How does a small helical protein grip a surface where oily side chains sit right beside charged ones? The oily groups favor being covered, while the charges give up their water reluctantly. That is the problem this site on a DPANN-group acylphosphatase poses to a 64-residue minibinder. Every structure and binding outcome here is computed rather than measured.

Target sequence: MKKAMKIFIFGTVQGVFFRKYIKDSADKVGVKGFVRNKEDGSIEIVVEGNSKEVNDMVELCKQGPPHSQIRRVDFLDEKFQGLSGFKILRF

Starting binder, our first working design: SVENMTDADLDRGLDEYMKVIEANGVTFDDVLKYLKDNGYHSDYAKFKHMPEAIAAVKAAKAAQ

Here is the predicted structure of the unmutated complex.
Amino acid sequence: MKKAMKIFIFGTVQGVFFRKYIKDSADKVGVKGFVRNKEDGSIEIVVEGNSKEVNDMVELCKQGPPHSQIRRVDFLDEKFQGLSGFKILRF
Amino acid sequence: SVENMTDADLDRGLDEYMKVIEANGVTFDDVLKYLKDNGYHSDYAKFKHMPEAIAAVKAAKAAQ
Repeated sequence: MKKAMKIFIFGTVQGVFFRKYIKDSADKVGVKGFVRNKEDGSIEIVVEGNSKEVNDMVELCKQGPPHSQIRRVDFLDEKFQGLSGFKILRF
Repeated sequence: SVENMTDADLDRGLDEYMKVIEANGVTFDDVLKYLKDNGYHSDYAKFKHMPEAIAAVKAAKAAQ
């Protein structure tokens, strides 16, 4: 079954290495979507794919890379869009 | 110089290092662990020490 989620991560998370970890994780798991910095200091991640792969990606997002300082992770259901690839958005 | 890099410059440079990581048969997770274990915590410090990290992880893998 296809699933889509929006994830907000709060903490010391807006570095280039954090976003690259998310991209690398998404590519390994095989999900589509994007990651971007938000003005409030959080990062926003949209993921979509099969339910198992999306759930695996969520666990990787909760873990973060070594040395990451994650304070809070918020989850929202999202409408499946049929995105192609996983991208780091710079805006 | 490196201390004047924008986020976009760091992102592009890291894309190139991801290719070097793959070519050397190591993983990004292992490189990140090396950087953490050696106290390289800022994006600038991590980026500056990427060649060292890649070489060290490759050497450790070859010694197994």

## Aspartate 7 to tryptophan

In the binder's first helix, Asp7 touches target Val16 and forms a salt bridge with target Arg19. Would tryptophan make binding weaker or stronger?

Weaker, the prediction says. The candidate has no reliable placement on the target, and losing the charge pair is a plausible cause.

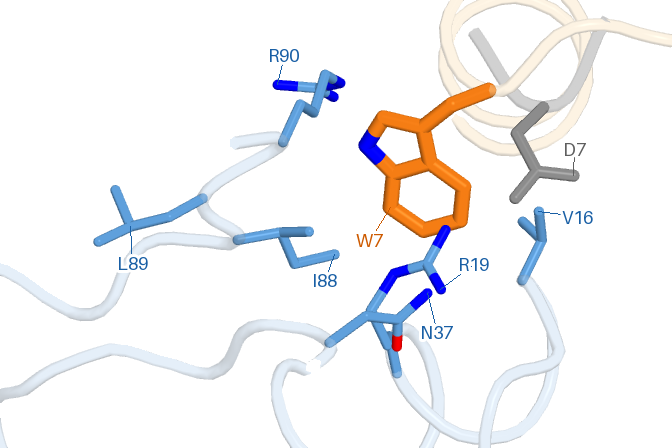
Aspartate 7 to tryptophan is overlaid on the earlier pose near target Val16, Arg19 and Arg90, with the old side chain gray, the new one orange and target residues blue. Dashes in these pictures mark polar contacts in a single prediction; the text goes by what most predictions agree on, which may be fewer bonds.

## Phenylalanine 47 to methionine

Phe47, in the binder's third helix, rests against target Phe17. Is methionine likely to hurt the interaction?

No, it is predicted to help, and the edit joins the working design. Met47 keeps the same partner, so perhaps its flexible chain fits the ring more comfortably.

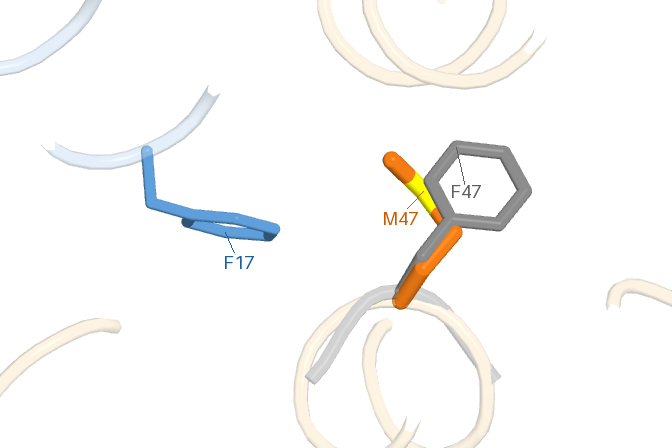
Phenylalanine 47 to methionine is shown beside target Phe17.

## Methionine 47 to tryptophan

With binder Met47 now against target Phe17, would tryptophan there bind more tightly or more loosely?

More loosely, by the computation, and no dependable pose emerges. The double ring may be too bulky, and methionine stays.

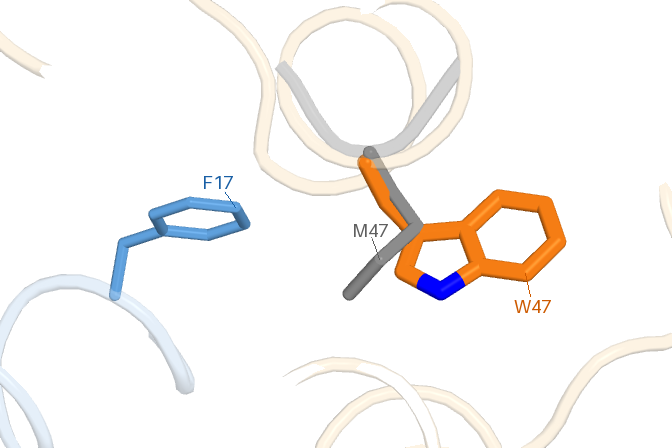
Methionine 47 to tryptophan is shown beside target Phe17.

## Leucine 10 to glutamate

The binder's first helix sets Leu10 against target Val16. Would glutamate weaken binding or strengthen it?

It is predicted to weaken it greatly. The new contacts are uncertain, but a charge against valine would probably shed water without gaining a partner.

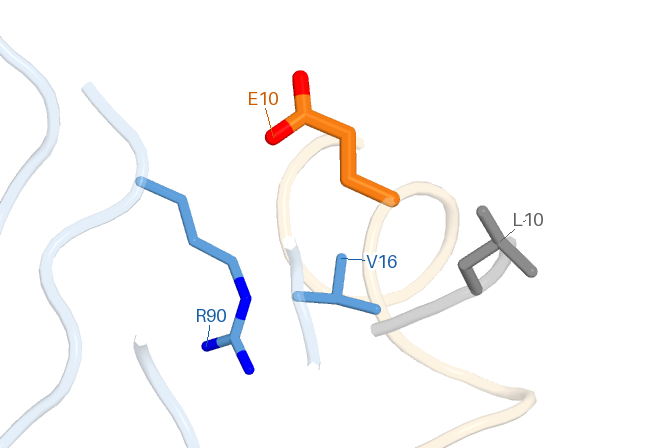
Leucine 10 to glutamate is overlaid on the earlier pose near target Val16 and Arg90.

## Leucine 32 to phenylalanine

Leu32, in the binder's second helix, meets target Pro66. Does phenylalanine, another oily residue, do any harm?

Yes, predicted binding falls sharply, with no trustworthy pose. A rigid ring may not fit where leucine does.

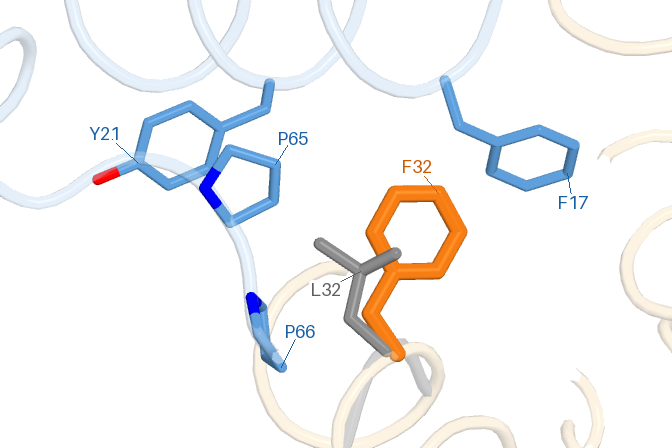
Leucine 32 to phenylalanine is overlaid on the earlier pose near target Phe17, Tyr21, Pro65 and Pro66.

## Aspartate 11 to valine

Asp11, in the binder's first helix, touches target Val16 and Arg90, forming a salt bridge with the latter. Would valine tighten the hold or loosen it?

The modelled hold loosens, and the binder's placement is unresolved. Valine's oily surface probably cannot repay the lost charge pair.

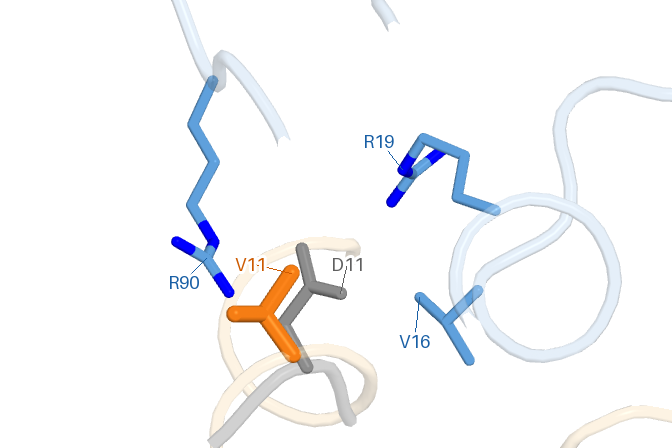
Aspartate 11 to valine is overlaid on the earlier pose near target Val16, Arg19 and Arg90.

## Methionine 47 to isoleucine

Return to binder Met47, lying against target Phe17. Would isoleucine make binding weaker or stronger?

Weaker is the prediction, although Ile47 still meets the ring and binder His41 gains a hydrogen bond to target His67. Methionine's advantage over phenylalanine, tryptophan and isoleucine suggests that a pliable, unbranched chain fits best.

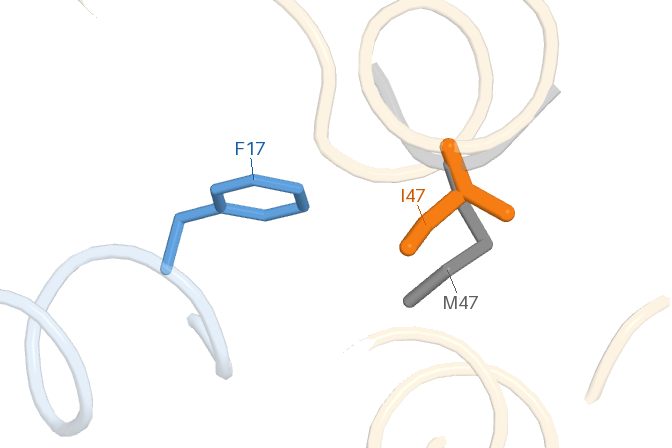
Methionine 47 to isoleucine is shown beside target Phe17.

## Aspartate 29 to tyrosine

Asp29, in the binder's second helix, pairs with target Lys28 but sits near the like charge of target Asp24. Is tyrosine likely to hurt?

No, predicted binding improves greatly, and we keep the edit. Tyr29 lies against target Tyr21 and Pro66 and hydrogen-bonds to target Gln63. Binder Asp11 gains a salt bridge to target Lys20, while binder Asp11, Leu14 and Asp43 lose packing against target Arg90, Val16 and Gly15, respectively. Relief of repulsion and the ring's new contacts probably outweigh the losses.

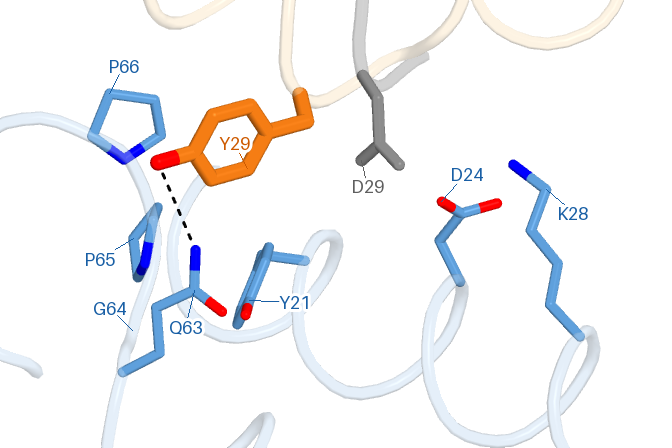
Aspartate 29 to tyrosine is shown among target Tyr21, Asp24, Lys28, Gln63 and Pro66.

## Leucine 14 to asparagine

Leu14, in the binder's first helix, nestles against target Phe17 and Lys20. Would asparagine bind more tightly or more loosely?

Far more loosely, in a prediction that settles on no clear pose. Though similar in size, a polar amide is presumably a poor cover for a ring and lysine's hydrocarbon stem.

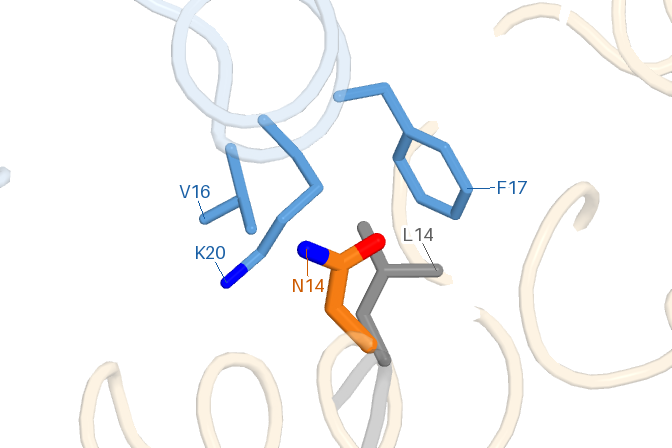
Leucine 14 to asparagine is overlaid on the earlier pose near target Val16, Phe17 and Lys20.

## Aspartate 37 to glutamate

Asp37, in the binder's second helix, hydrogen-bonds to target His67. Does lengthening it to glutamate hurt?

No, the computed interaction stays about the same, and the working design keeps aspartate. Glu37 only grazes the histidine, suggesting that the side-chain hydrogen bond contributes little.

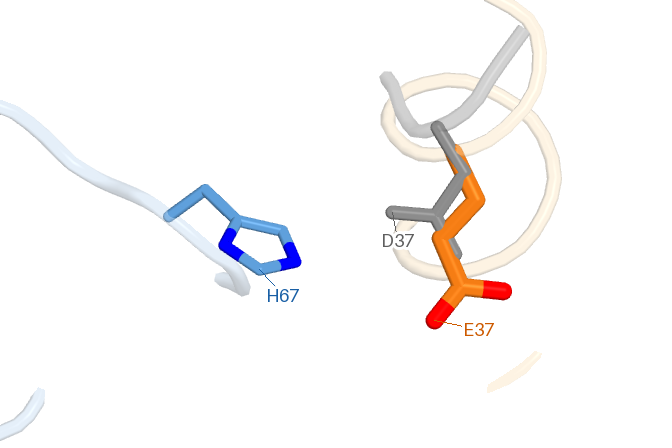
Aspartate 37 to glutamate is shown beside target His67.

## Lysine 36 to glycine

Next door, binder Lys36 leans on target His67 and hydrogen-bonds to the backbone of target Pro66. Would glycine leave binding weaker or stronger?

Stronger, by prediction, so the edit is carried forward. Gly36 hardly reaches the histidine, but the backbone of binder Asp37 now hydrogen-bonds to it. Binder Leu32 also gains contact with target Tyr21, and binder Asp43 with target Gly15. Removing the long side chain may let the binder settle closer.

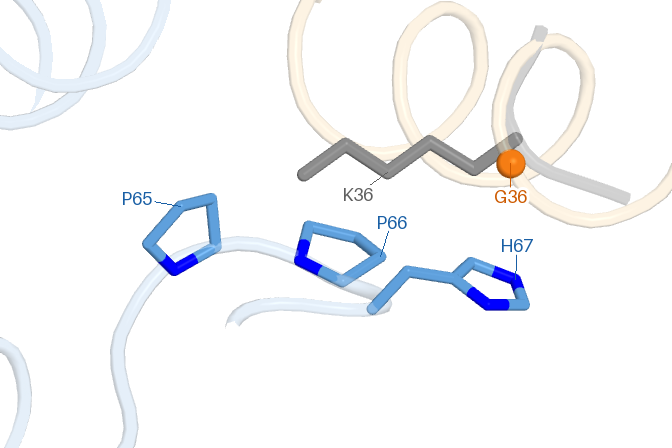
Lysine 36 to glycine is shown near target Pro65, Pro66 and His67.

## Aspartate 43 to methionine

Asp43, in the binder's third helix, touches target Gly15, Val16 and Phe17 and hydrogen-bonds to the valine's backbone. Would methionine grip more tightly or more loosely?

Much more loosely, as modelled. Met43 retains only the phenylalanine contact, and binder Leu32 loses target Tyr21. Methionine probably cannot replace a short carboxylate anchored to the target's backbone.

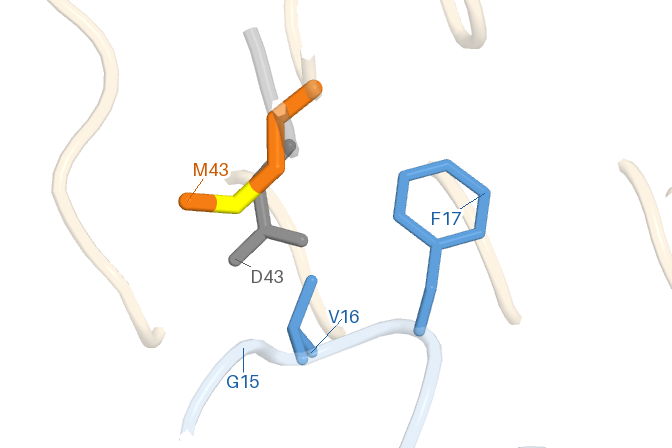
Aspartate 43 to methionine is shown near target Gly15, Val16 and Phe17.

## Aspartate 7 to glutamate

Binder Asp7 still forms its salt bridge with target Arg19. Would glutamate bind more weakly or more strongly?

Probably neither, since the predictions are roughly equal, and aspartate stays. Glu7 keeps the bridge and adds contact with target Val16. Set beside the tryptophan candidate, this suggests that charge matters more than exact length.

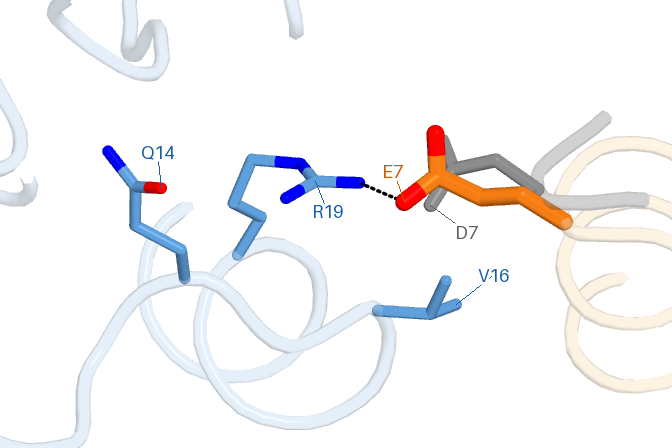
Aspartate 7 to glutamate is shown near target Gln14, Val16 and Arg19.

## Methionine 50 to histidine

The binder's third helix also presses Met50 against target Phe17. Is histidine likely to hurt?

Yes, the predicted loss is large. His50 still touches the ring and binder Asp7 gains contact with target Val16, so the contacts do not explain it. Histidine's polarity may be the cost.

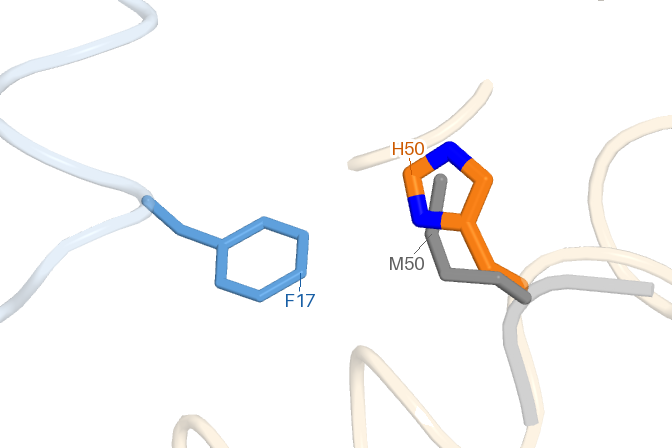
Methionine 50 to histidine is shown beside target Phe17.

## Lysine 46 to methionine

One helical turn away, binder Lys46 also lies against target Phe17. Would methionine hold more tightly or more loosely?

More loosely, the computation says. Met46 keeps that contact and binder Tyr29 regains a hydrogen bond to target Gln63, absent in the working design, so the contacts leave the decline unexplained.

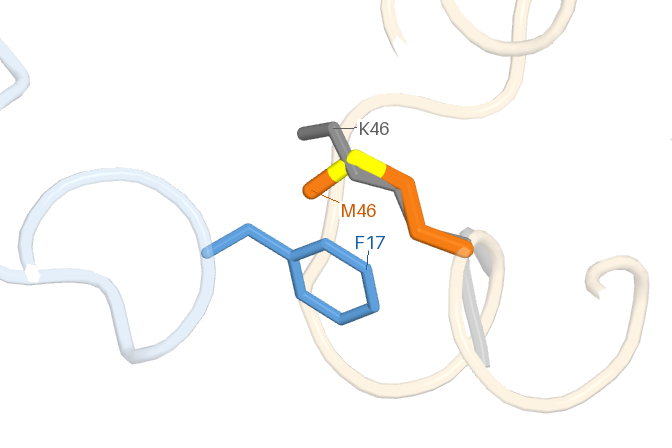
Lysine 46 to methionine is shown beside target Phe17.

## Methionine 18 to arginine

Met18, in the binder's first helix, spans target Lys20 and Asp24. Would arginine make binding weaker or stronger?

Far weaker, by prediction. Arg18 touches the aspartate and forms a salt bridge with it, but loses the lysine contact. The bridge may not repay the lost packing and a positive charge placed near lysine.

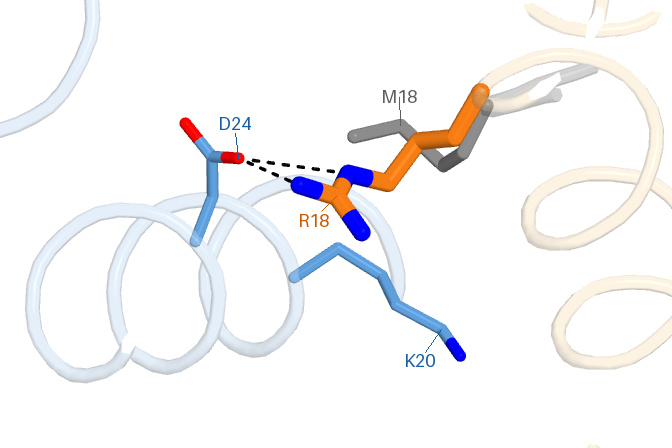
Methionine 18 to arginine is shown near target Lys20 and Asp24.

## What the target asks of a binder

The best design combines phenylalanine 47 to methionine, aspartate 29 to tyrosine and lysine 36 to glycine. It is predicted to bind far better than the start, with a confidently modelled interface.

Its sequence: SVENMTDADLDRGLDEYMKVIEANGVTFYDVLKYLGDNGYHSDYAKMKHMPEAIAAVKAAKAAQ

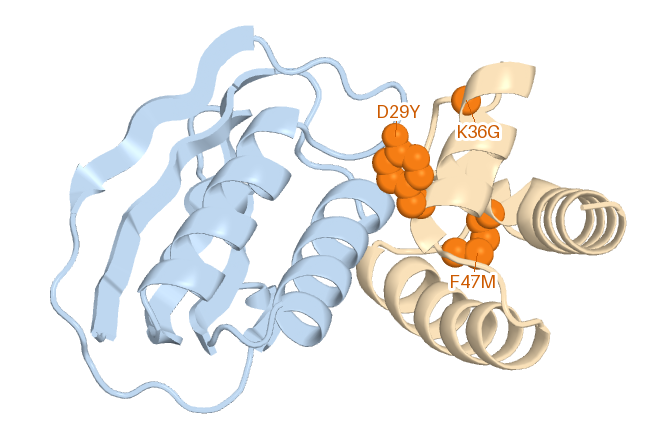
The final complex shows the target in pale blue and the binder in pale orange, with side chains that differ from the start as orange spheres.

The predictions favor fitted hydrocarbon around target Val16 and Phe17, supplied by binder Leu10, Leu14, Leu32, Met47, Met50 and the untested Phe28. They also prefer lysine to methionine at binder position 46, and methionine to arginine at 18. Near target Pro66 and His67, they favor binder Tyr29, whose final contact is with the proline, and a minimal Gly36.

Around this core, they favor acids on the binder: either aspartate or glutamate at 7 for target Arg19, Asp11 for target Lys20 and Arg90, and Asp43 for the backbone of target Val16. They disfavor trading those acids for oily residues, placing an acid beside target Asp24, putting polar groups into the oily contacts, and crowding binder positions 32 and 47 with rings.